Nanobody design against Erysiphe ALG13

The target, UDP-N-acetylglucosamine transferase subunit ALG13 from Erysiphe: MNIEHLTRRECLVTTGATAPFPDLIKSALSHRSLQALADHEFTHITYQCGQSLEVFKQWKPKITYDLELNAFDFNHKGLIEEMERCKAKEGVSRTGLVICHAGAGTVLEVLRNGIPMVIIPNDSLMENHQMELADELDRQGYATKSMVRNLHSAIRKACTKETRIWNGQNASLAPIINEVVCCEEDTKVHQN

The starting nanobody: QVQLQESGGGLVQAGGSLRLSCAASGIISSNHQMAWYRQTPGKQRERIAIINSSRDTWYVDSVKGRFTISRDDAKNTMYLQMNSLIPEDTAVYYCNLKYTTPDEALQFWGRGTQVTVSS

Structure prediction before any mutation:
């Protein structure tokens, strides 16, 4: 008598809204990435593909390890519902995972929700502060930073390590946030 | 309620063959995935073969070319044909059935069957 009701565990893959990141979608659809998630008892994966929705359709494998895959291009309401599904809820769901590019808005939203994350900087954006943010969050234990080609091992690492939870008042994270805000404000001043 | 029962395990010489069966009973959606896993002492359970409802298949590299998974939906039975067995194939083999929809995820395990390959 070995009946197991798998508690829902959801992974969100997001490429953001402003630039395509097809290589992230391809890597997150690879057999090695799907195996990593299935081995950690994930049940569902949602892909926010942006402009890369056709890449999802073309690259989706026939064997998905019984993960339920869902994809969409853009959500006008942002990612609130998708991130909510990645949170632990007693009797409903386990803590999931967010795999994202290093956009500051997305990263801060994931931190506020207390969800483990893998950060994959998008080289096509050429944003040095994305790499610096990802490195510092990894160093402090808030995230797992990696590259597209190593996504599967980053998933396994993120699922096995204890993720430090940001409470919004942690002084050790404030320098990272201030640096990102400062760079964005400097850009706006120079552009005016 | 779904129940899974494995059969066909046993002792076999290296180079030999075995055929494992997994009979499923109960009400099962036709879109379920079935799989074989195996576990050796001191190691984590390993996924070795998958077959979905469309009969697409996947195999781990260590068994590819030697093992063949199949299913007979009329009998609700999955099979694993294991050829060219080597001592490293010695393990407890488990049948697995998964059914995942947007709203739920269910998983069922058999009790396992021992396969022992002697040199």
């Amino acid at each position: 008598m070995n009946i197991e009701h798998l508690t829902r565990r959801e992974c969100l893959v997001t490429t953001g809204a402003t630039a395509p990141f097809p290589d992230l979608i391809k890597s997150a659809l690879s057999h090695r990435s799907l195996q990593a998630l299935a081995d950690h008892e994930f049940t569902h994966i949602t892909y926010q593909c942006g402009q890369s929705l056709e890449v999802f359709k073309q690259w989706k494998p026939k064997i998905t390890y019984d993960l339920e895959l869902n994809a969409f291009d853009f959500n006008h309401k942002g990612l609130i519902e998708e991130m909510e599904r990645c949170k632990a809820k007693e009797g409903v769901s386990r803590t999931g995972l967010v795999i994202c590019h290093a956009g500051a808005g997305t990263v801060l939203e994931v931190l506020r929700n207390g969800i483990p994350m893998v950060i994959i900087p998008n080289d096509s954006l050429m944003e040095n502060h994305q790499m610096e943010l990802a490195d510092e969050l990894d160093r402090q234990g808030y995230a797992t930073k990696s590259m597209v080609r190593n996504l599967h091992s980053a998933i396994r690492k993120a699922c096995t390590k204890e993720t430090r939870i940001w409470n919004g008042q942690n002084a050790s994270l404030a320098p990272i946030i201030n640096e990102v805000v400062c760079c964005e404000e400097d850009t706006k001043v120079h552009q005016n | 309620q779904v129940q899974l029962q494995e059969s066909g395990g046993g002792l076999v010489q290296a180079g030999g063959s075995l055929r494992l069966s997994c009979a499923a009973s109960g009400i099962i959606s036709s879109n379920h995935q079935m799989a074989w896993y195996r576990q050796t002492p001191g190691k984590q359970r390993e996924r070795i073969a998958i077959i979905n409802s469309s009969r697409d298949t996947w195999y781990v590299d260590s068994v590819k070319g030697r093992f063949t998974i199949s299913r007979d939906d009329a009998k609700n039975t999955m099979y694993l044909q294991m050829n060219s067995l080597i001592p490293e194939d010695t393990a407890v083999y488990y049948c697995n059935l998964k059914y995942t929809t947007p709203d739920e995820a269910l998983q069922f395990w058999g009790r396992g069957t021992q396969v022992t390959v002697s040199s």

The site takes in the target's N-terminal strand (N2 to R8), T43 and H44, the K62 to D66 loop and a helical patch around D39. The nanobody's CDR3 runs along the strand, while CDR1 and CDR2 meet the loop. Numbering is sequential along each chain rather than by an antibody scheme, and residues are the binder's unless marked as the target's. All complexes here are models, and every binding outcome is a prediction drawn from them.

1. What does I50P+T101Y+F108L do to the starting design? It is predicted to bind far worse. No reliable pose emerges to show what becomes of I50's packing on target I63 and Y65, T101's backbone bond to target H44 or F108's contact with target I3. Proline may distort CDR2, but no change is isolated.

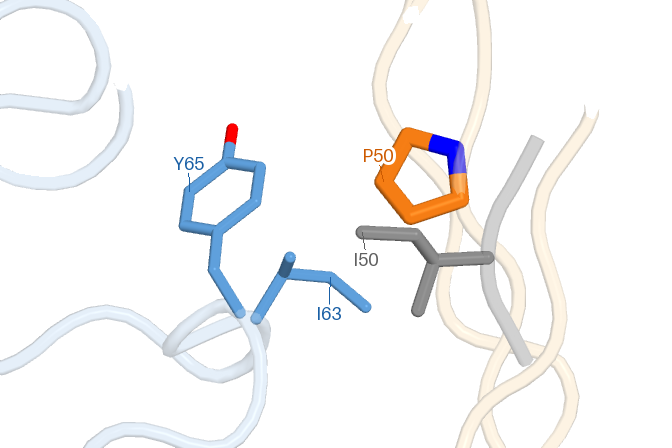
I50P beside target I63 and Y65, with the old side chain gray, the new one orange and target residues blue. The close-ups each come from a single predicted structure, whose polar contacts are dashed; the description keeps to bonds found in a majority of the models.

2. How does T101S+L106V fare? It brings a predicted gain and becomes the current lead. In CDR3, S101 keeps the backbone hydrogen bond to target H44, V106 still rests on target H5, and Q107 adds packing against target E4. Smaller side chains may let the loop settle closer.

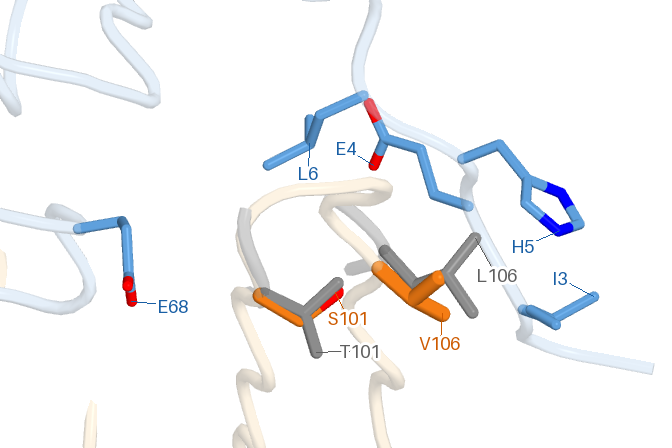
L106V and T101S, with target I3 to L6 and E68.

3. What about N52G+T100D? The pair is computed to be very unfavorable, with no dependable pose. N52 and T100 had hydrogen-bonded to the backbone of target K62 and D66, respectively. Glycine removes one side chain, while aspartate may be repelled by target D66 and E68.

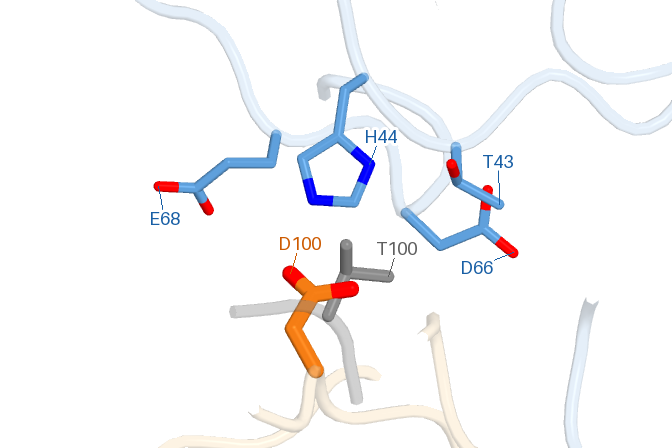
T100D laid onto the earlier pose, near target T43, H44, D66 and E68.

4. Where does Q33N+D103R+E104G leave the design? It is predicted to bind better, and all three changes carry forward. In CDR1, Q33 was only packing on target Y65 and D66, whereas N33 hydrogen-bonds to D66. Neither CDR3 acid had a steady contact. Now R103 pairs backbone to backbone with target R8 and G104 skims the surface, although A105 loses target T43. The credit cannot be divided.

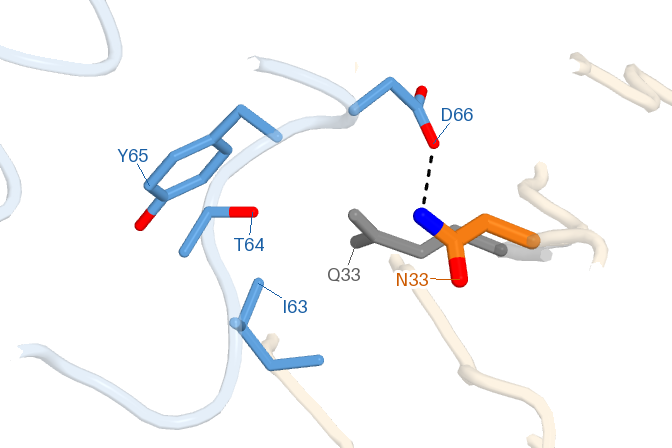
Q33N against target I63 to D66.

5. What follows from T100S+S101L+A105P? A large predicted loss. P105 retains alanine's hold on target L6 and adds T43, and K98 gains a salt bridge to target D66. However, positions 100 and 101 lose their bonds to target D66 and H44, and P102 and R103 release target R8, suggesting that the CDR3 tip is displaced.

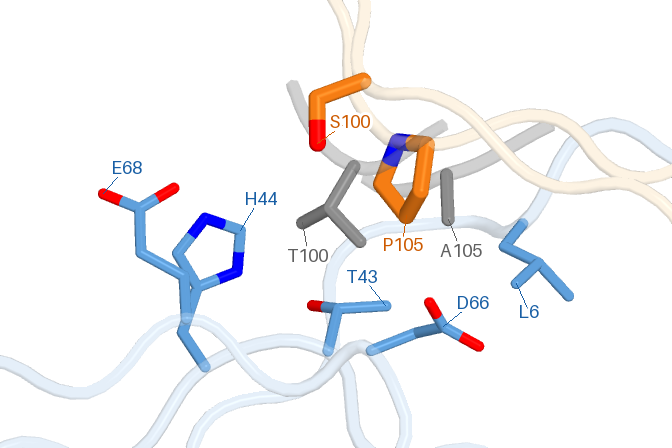
A105P and T100S, with target L6, T43, H44, D66 and E68.

6. How does N33K+I50R+A105M compare? It is computed to be far less favorable, and no convincing pose is found. The old residues contacted target D66, I63 and Y65, and L6, respectively. Three longer side chains may crowd these spots.

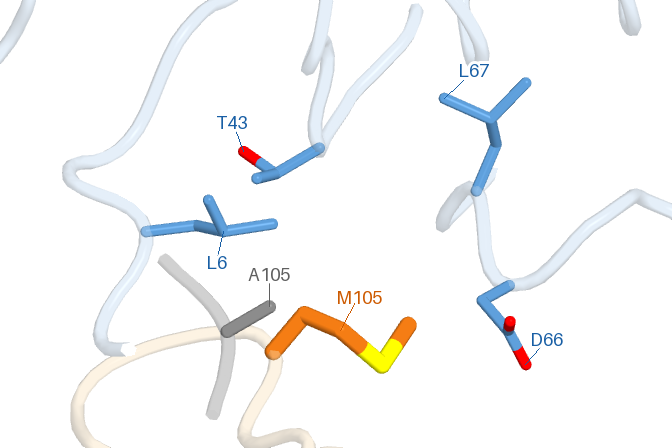
A105M laid onto the earlier pose, near target L6, T43, D66 and L67.

7. What happens with D56G+G104E? Predicted binding falls sharply, and the pose is uncertain. D56G removes a CDR2 side chain that lay against target K62 and I63, while G104E restores an acid beside the target strand. Either could be responsible.

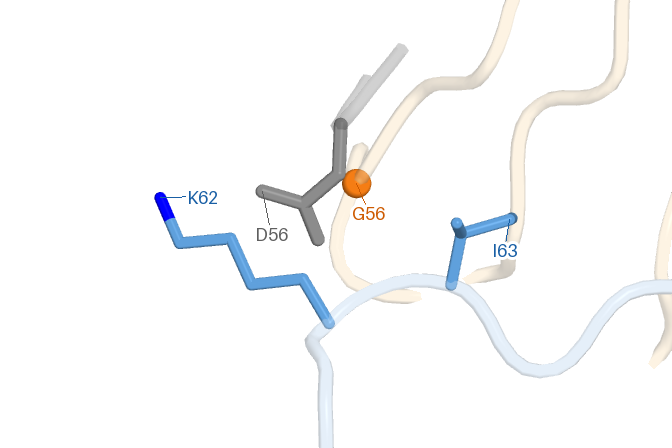
D56G next to target K62 and I63.

8. And with G104D+A105T+F108W? This round is predicted to bind much worse. D104 gains a hydrogen bond to target H5, T105 keeps target L6 and adds T43, and W108 still covers target I3. Yet R103 loses its pairing with target R8, perhaps because the turn rearranges without glycine.

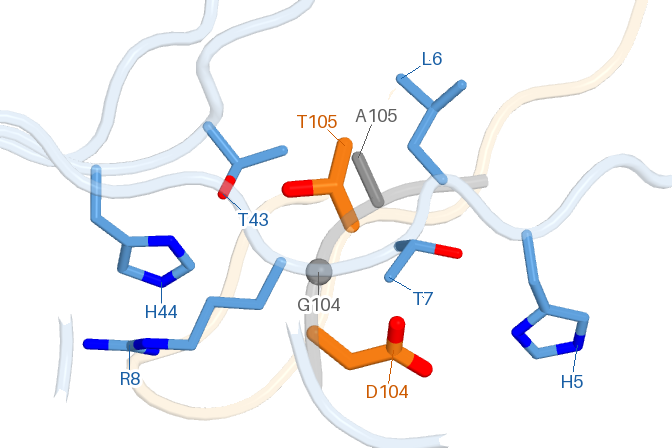
A105T and G104D, with target H5 to R8, T43 and H44.

9. What does I50T do alone? It is computed to be unfavorable. Isoleucine packed on both target I63 and Y65, but threonine reaches only I63. Framework R47 also loses its salt bridge to target D39. The shorter, more polar side chain probably suits this hydrophobic patch less well.

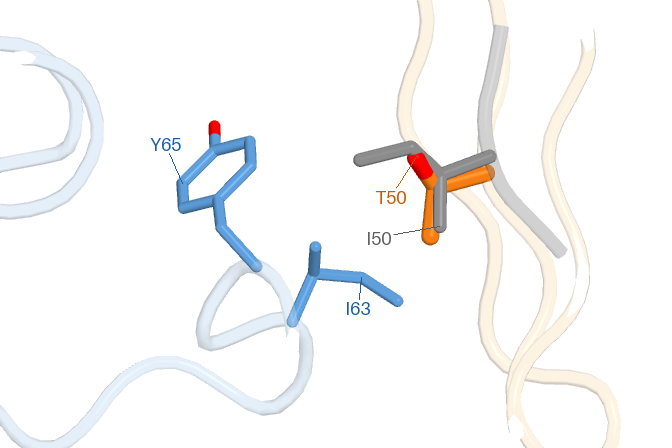
I50T facing target I63 and Y65.

10. What comes of N52R+F108A? The result is a steep predicted loss. R52 preserves asparagine's contacts with target K62 and I63, but A108 only grazes target I3, and V106 loses its own contact with I3. Lost hydrophobic cover is a plausible cause, though arginine beside target K62 may contribute.

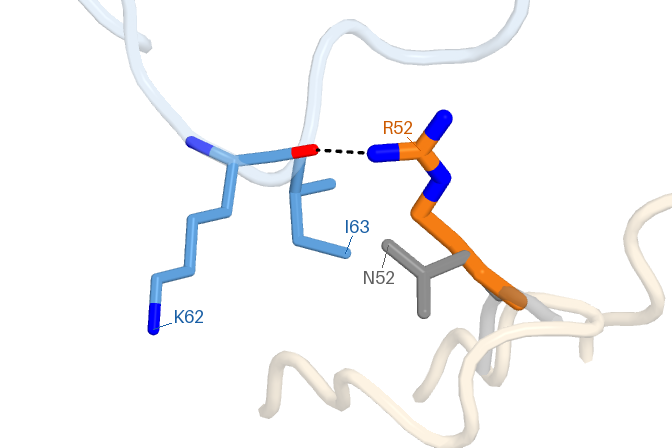
N52R beside target K62 and I63.

11. How does N52Y perform? Predicted binding is about the same, and the current lead stays. The pose shifts, with tyrosine leaving target K62 and I63 to hydrogen-bond with target A38 and D39 and pack on A38 and Y65. S53 gains a bond to target D66 as N33 loses one, and R47 trades its salt bridge with target D39 for a bond to that residue's backbone. These exchanges appear to cancel.

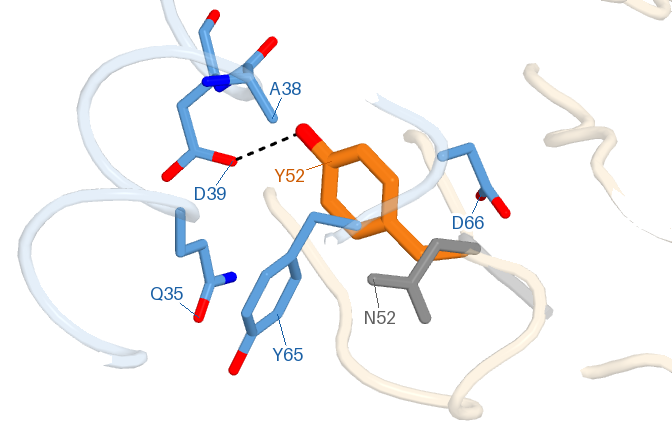
N52Y with the old binder laid onto the new pose, near target Q35, A38, D39, Y65 and D66.

12. What is the effect of F108I? It is computed to be neutral and is not kept. Isoleucine packs on target I3 as phenylalanine did, although V106 loses touch with I3. An aromatic ring seems unnecessary here.

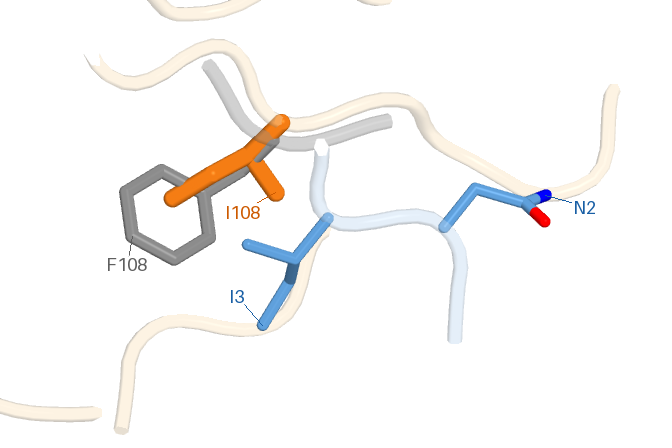
F108I beside target N2 and I3.

13. What about N33H+S101D+A105R? Together they are computed to be strongly unfavorable. D101 keeps the bond to target H44, and R105 keeps target L6 while reaching the backbone of target F42 and D66. R47 and K98 both form salt bridges with target D66, but H33 loses asparagine's bond to it and R47 abandons target D39. The added polar contacts apparently do not compensate.

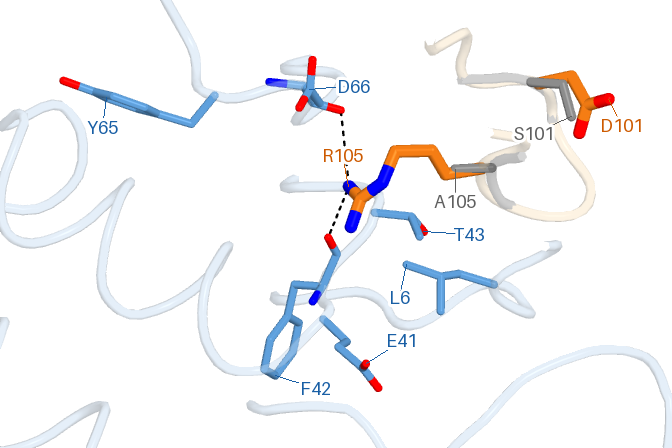
A105R and S101D, with target L6, E41 to T43, Y65 and D66.

14. How does N33I+W58E+R103D turn out? Predicted binding is essentially unchanged, so the current lead stands. I33 packs on target Y65 and D66 without the hydrogen bond, while T100 gains bonds to D66. In CDR2, E58 gives up tryptophan's contact with target Y65 but bonds to target H31. D103 still pairs with target R8, consistent with a backbone contact that accepts either charge.

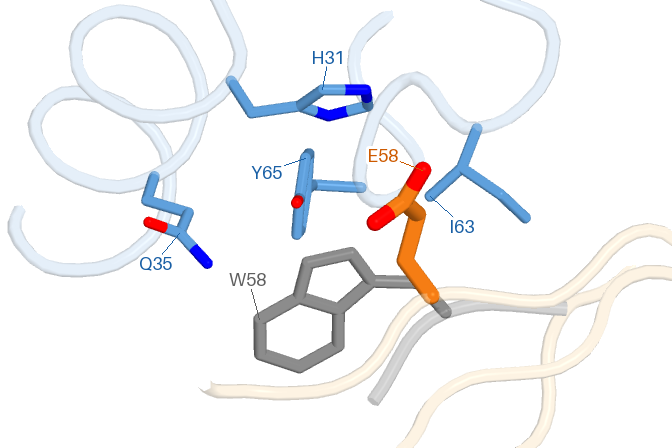
W58E among target H31, Q35, I63 and Y65.

15. What does Y99L do? It gives a predicted gain and becomes the current lead. Neither residue at this CDR3 position steadily touches the target, and V106 loses its contact with target I3, so the contacts do not explain the result.

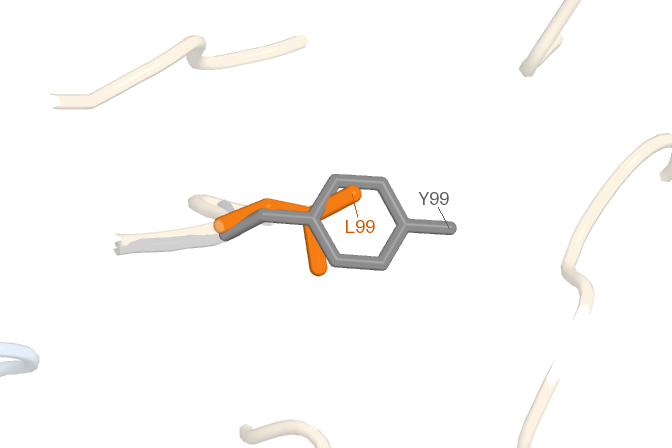
Y99L, with no target residue close enough to draw.

16. What happens with G104A? The design is predicted to bind far worse. Glycine skimmed target L6 to R8, T43 and H44, while alanine only brushes H44. P102 and R103 lose their bonds to target R8, T100 loses its bond to target D66, and R103 approaches the like-charged target R85. K98 gains contacts with target L6 and D66, but the turn seems to need glycine's small size or flexibility.

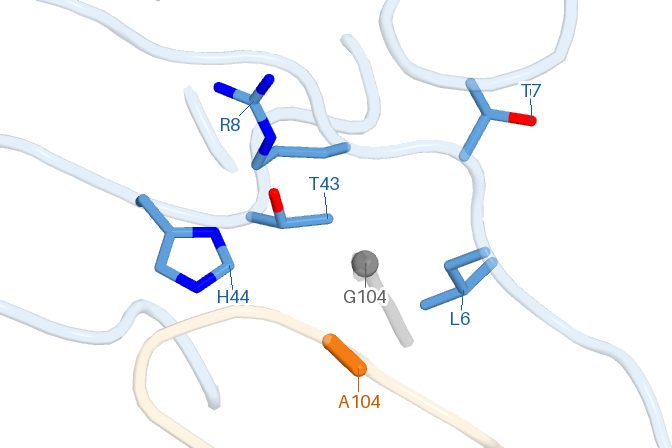
G104A near target L6 to R8, T43 and H44.

17. And with S101A? It produces a large predicted loss. The backbone bond to target H44 gives way to a faint touch. Since that bond does not use the side chain, serine's hydroxyl may help indirectly by shaping the loop.

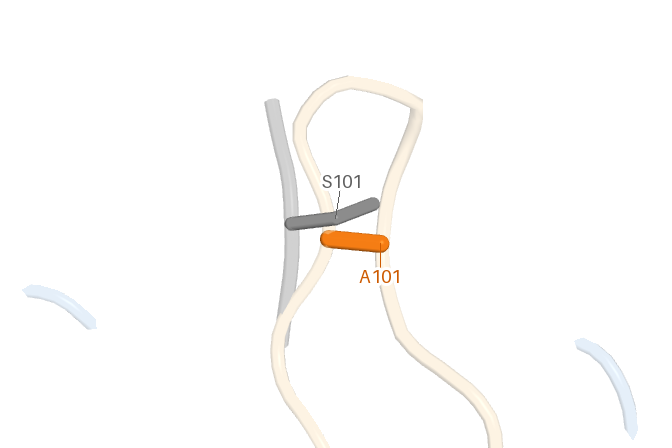
S101A, with no target residue near enough to show.

The best design comes from round 15, carries Q33N+Y99L+T101S+D103R+E104G+L106V and is predicted to bind far better than the start: QVQLQESGGGLVQAGGSLRLSCAASGIISSNHNMAWYRQTPGKQRERIAIINSSRDTWYVDSVKGRFTISRDDAKNTMYLQMNSLIPEDTAVYYCNLKLTSPRGAVQFWGRGTQVTVSS

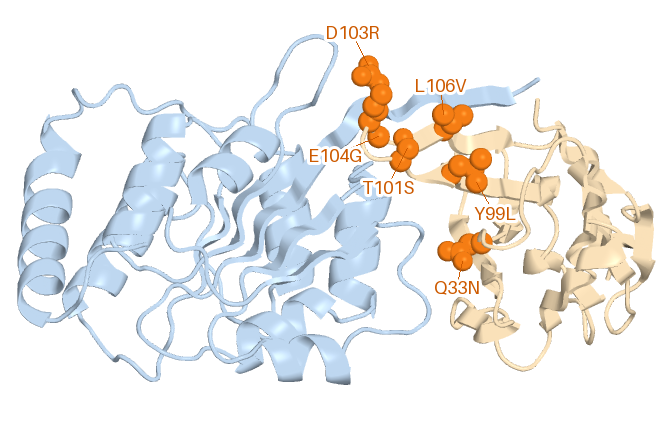
The final complex, target pale blue and binder pale orange, with side chains that differ from the start as orange spheres.

For this target, the predictions favor a CDR3 that pairs with the N-terminal strand, with backbone bonds from W109, Q107, A105 and R103 to target N2, E4, L6 and R8. They favor glycine at 104, serine at 101 to keep the backbone on target H44, and leucine at 99. Position 108 suits a sizeable hydrophobic side chain over target I3, either phenylalanine or isoleucine.

Beside the strand, the favored design sets hydrophobic I50 and W58 on target I63 and Y65, N52 and D56 at target K62, polar N33 and T100 at target D66, and positive R47 at target D39. Positions 33, 52, 58 and 103 have some latitude.

The predictions most clearly argue against alanine at 101 or 104 and threonine at 50. Replacing T100 or A105, putting an acid at 104 or shrinking 108 to alanine also looks risky, though these changes appear only in combinations. New side-chain contacts are not expected to help if they cost the loop its backbone bonds.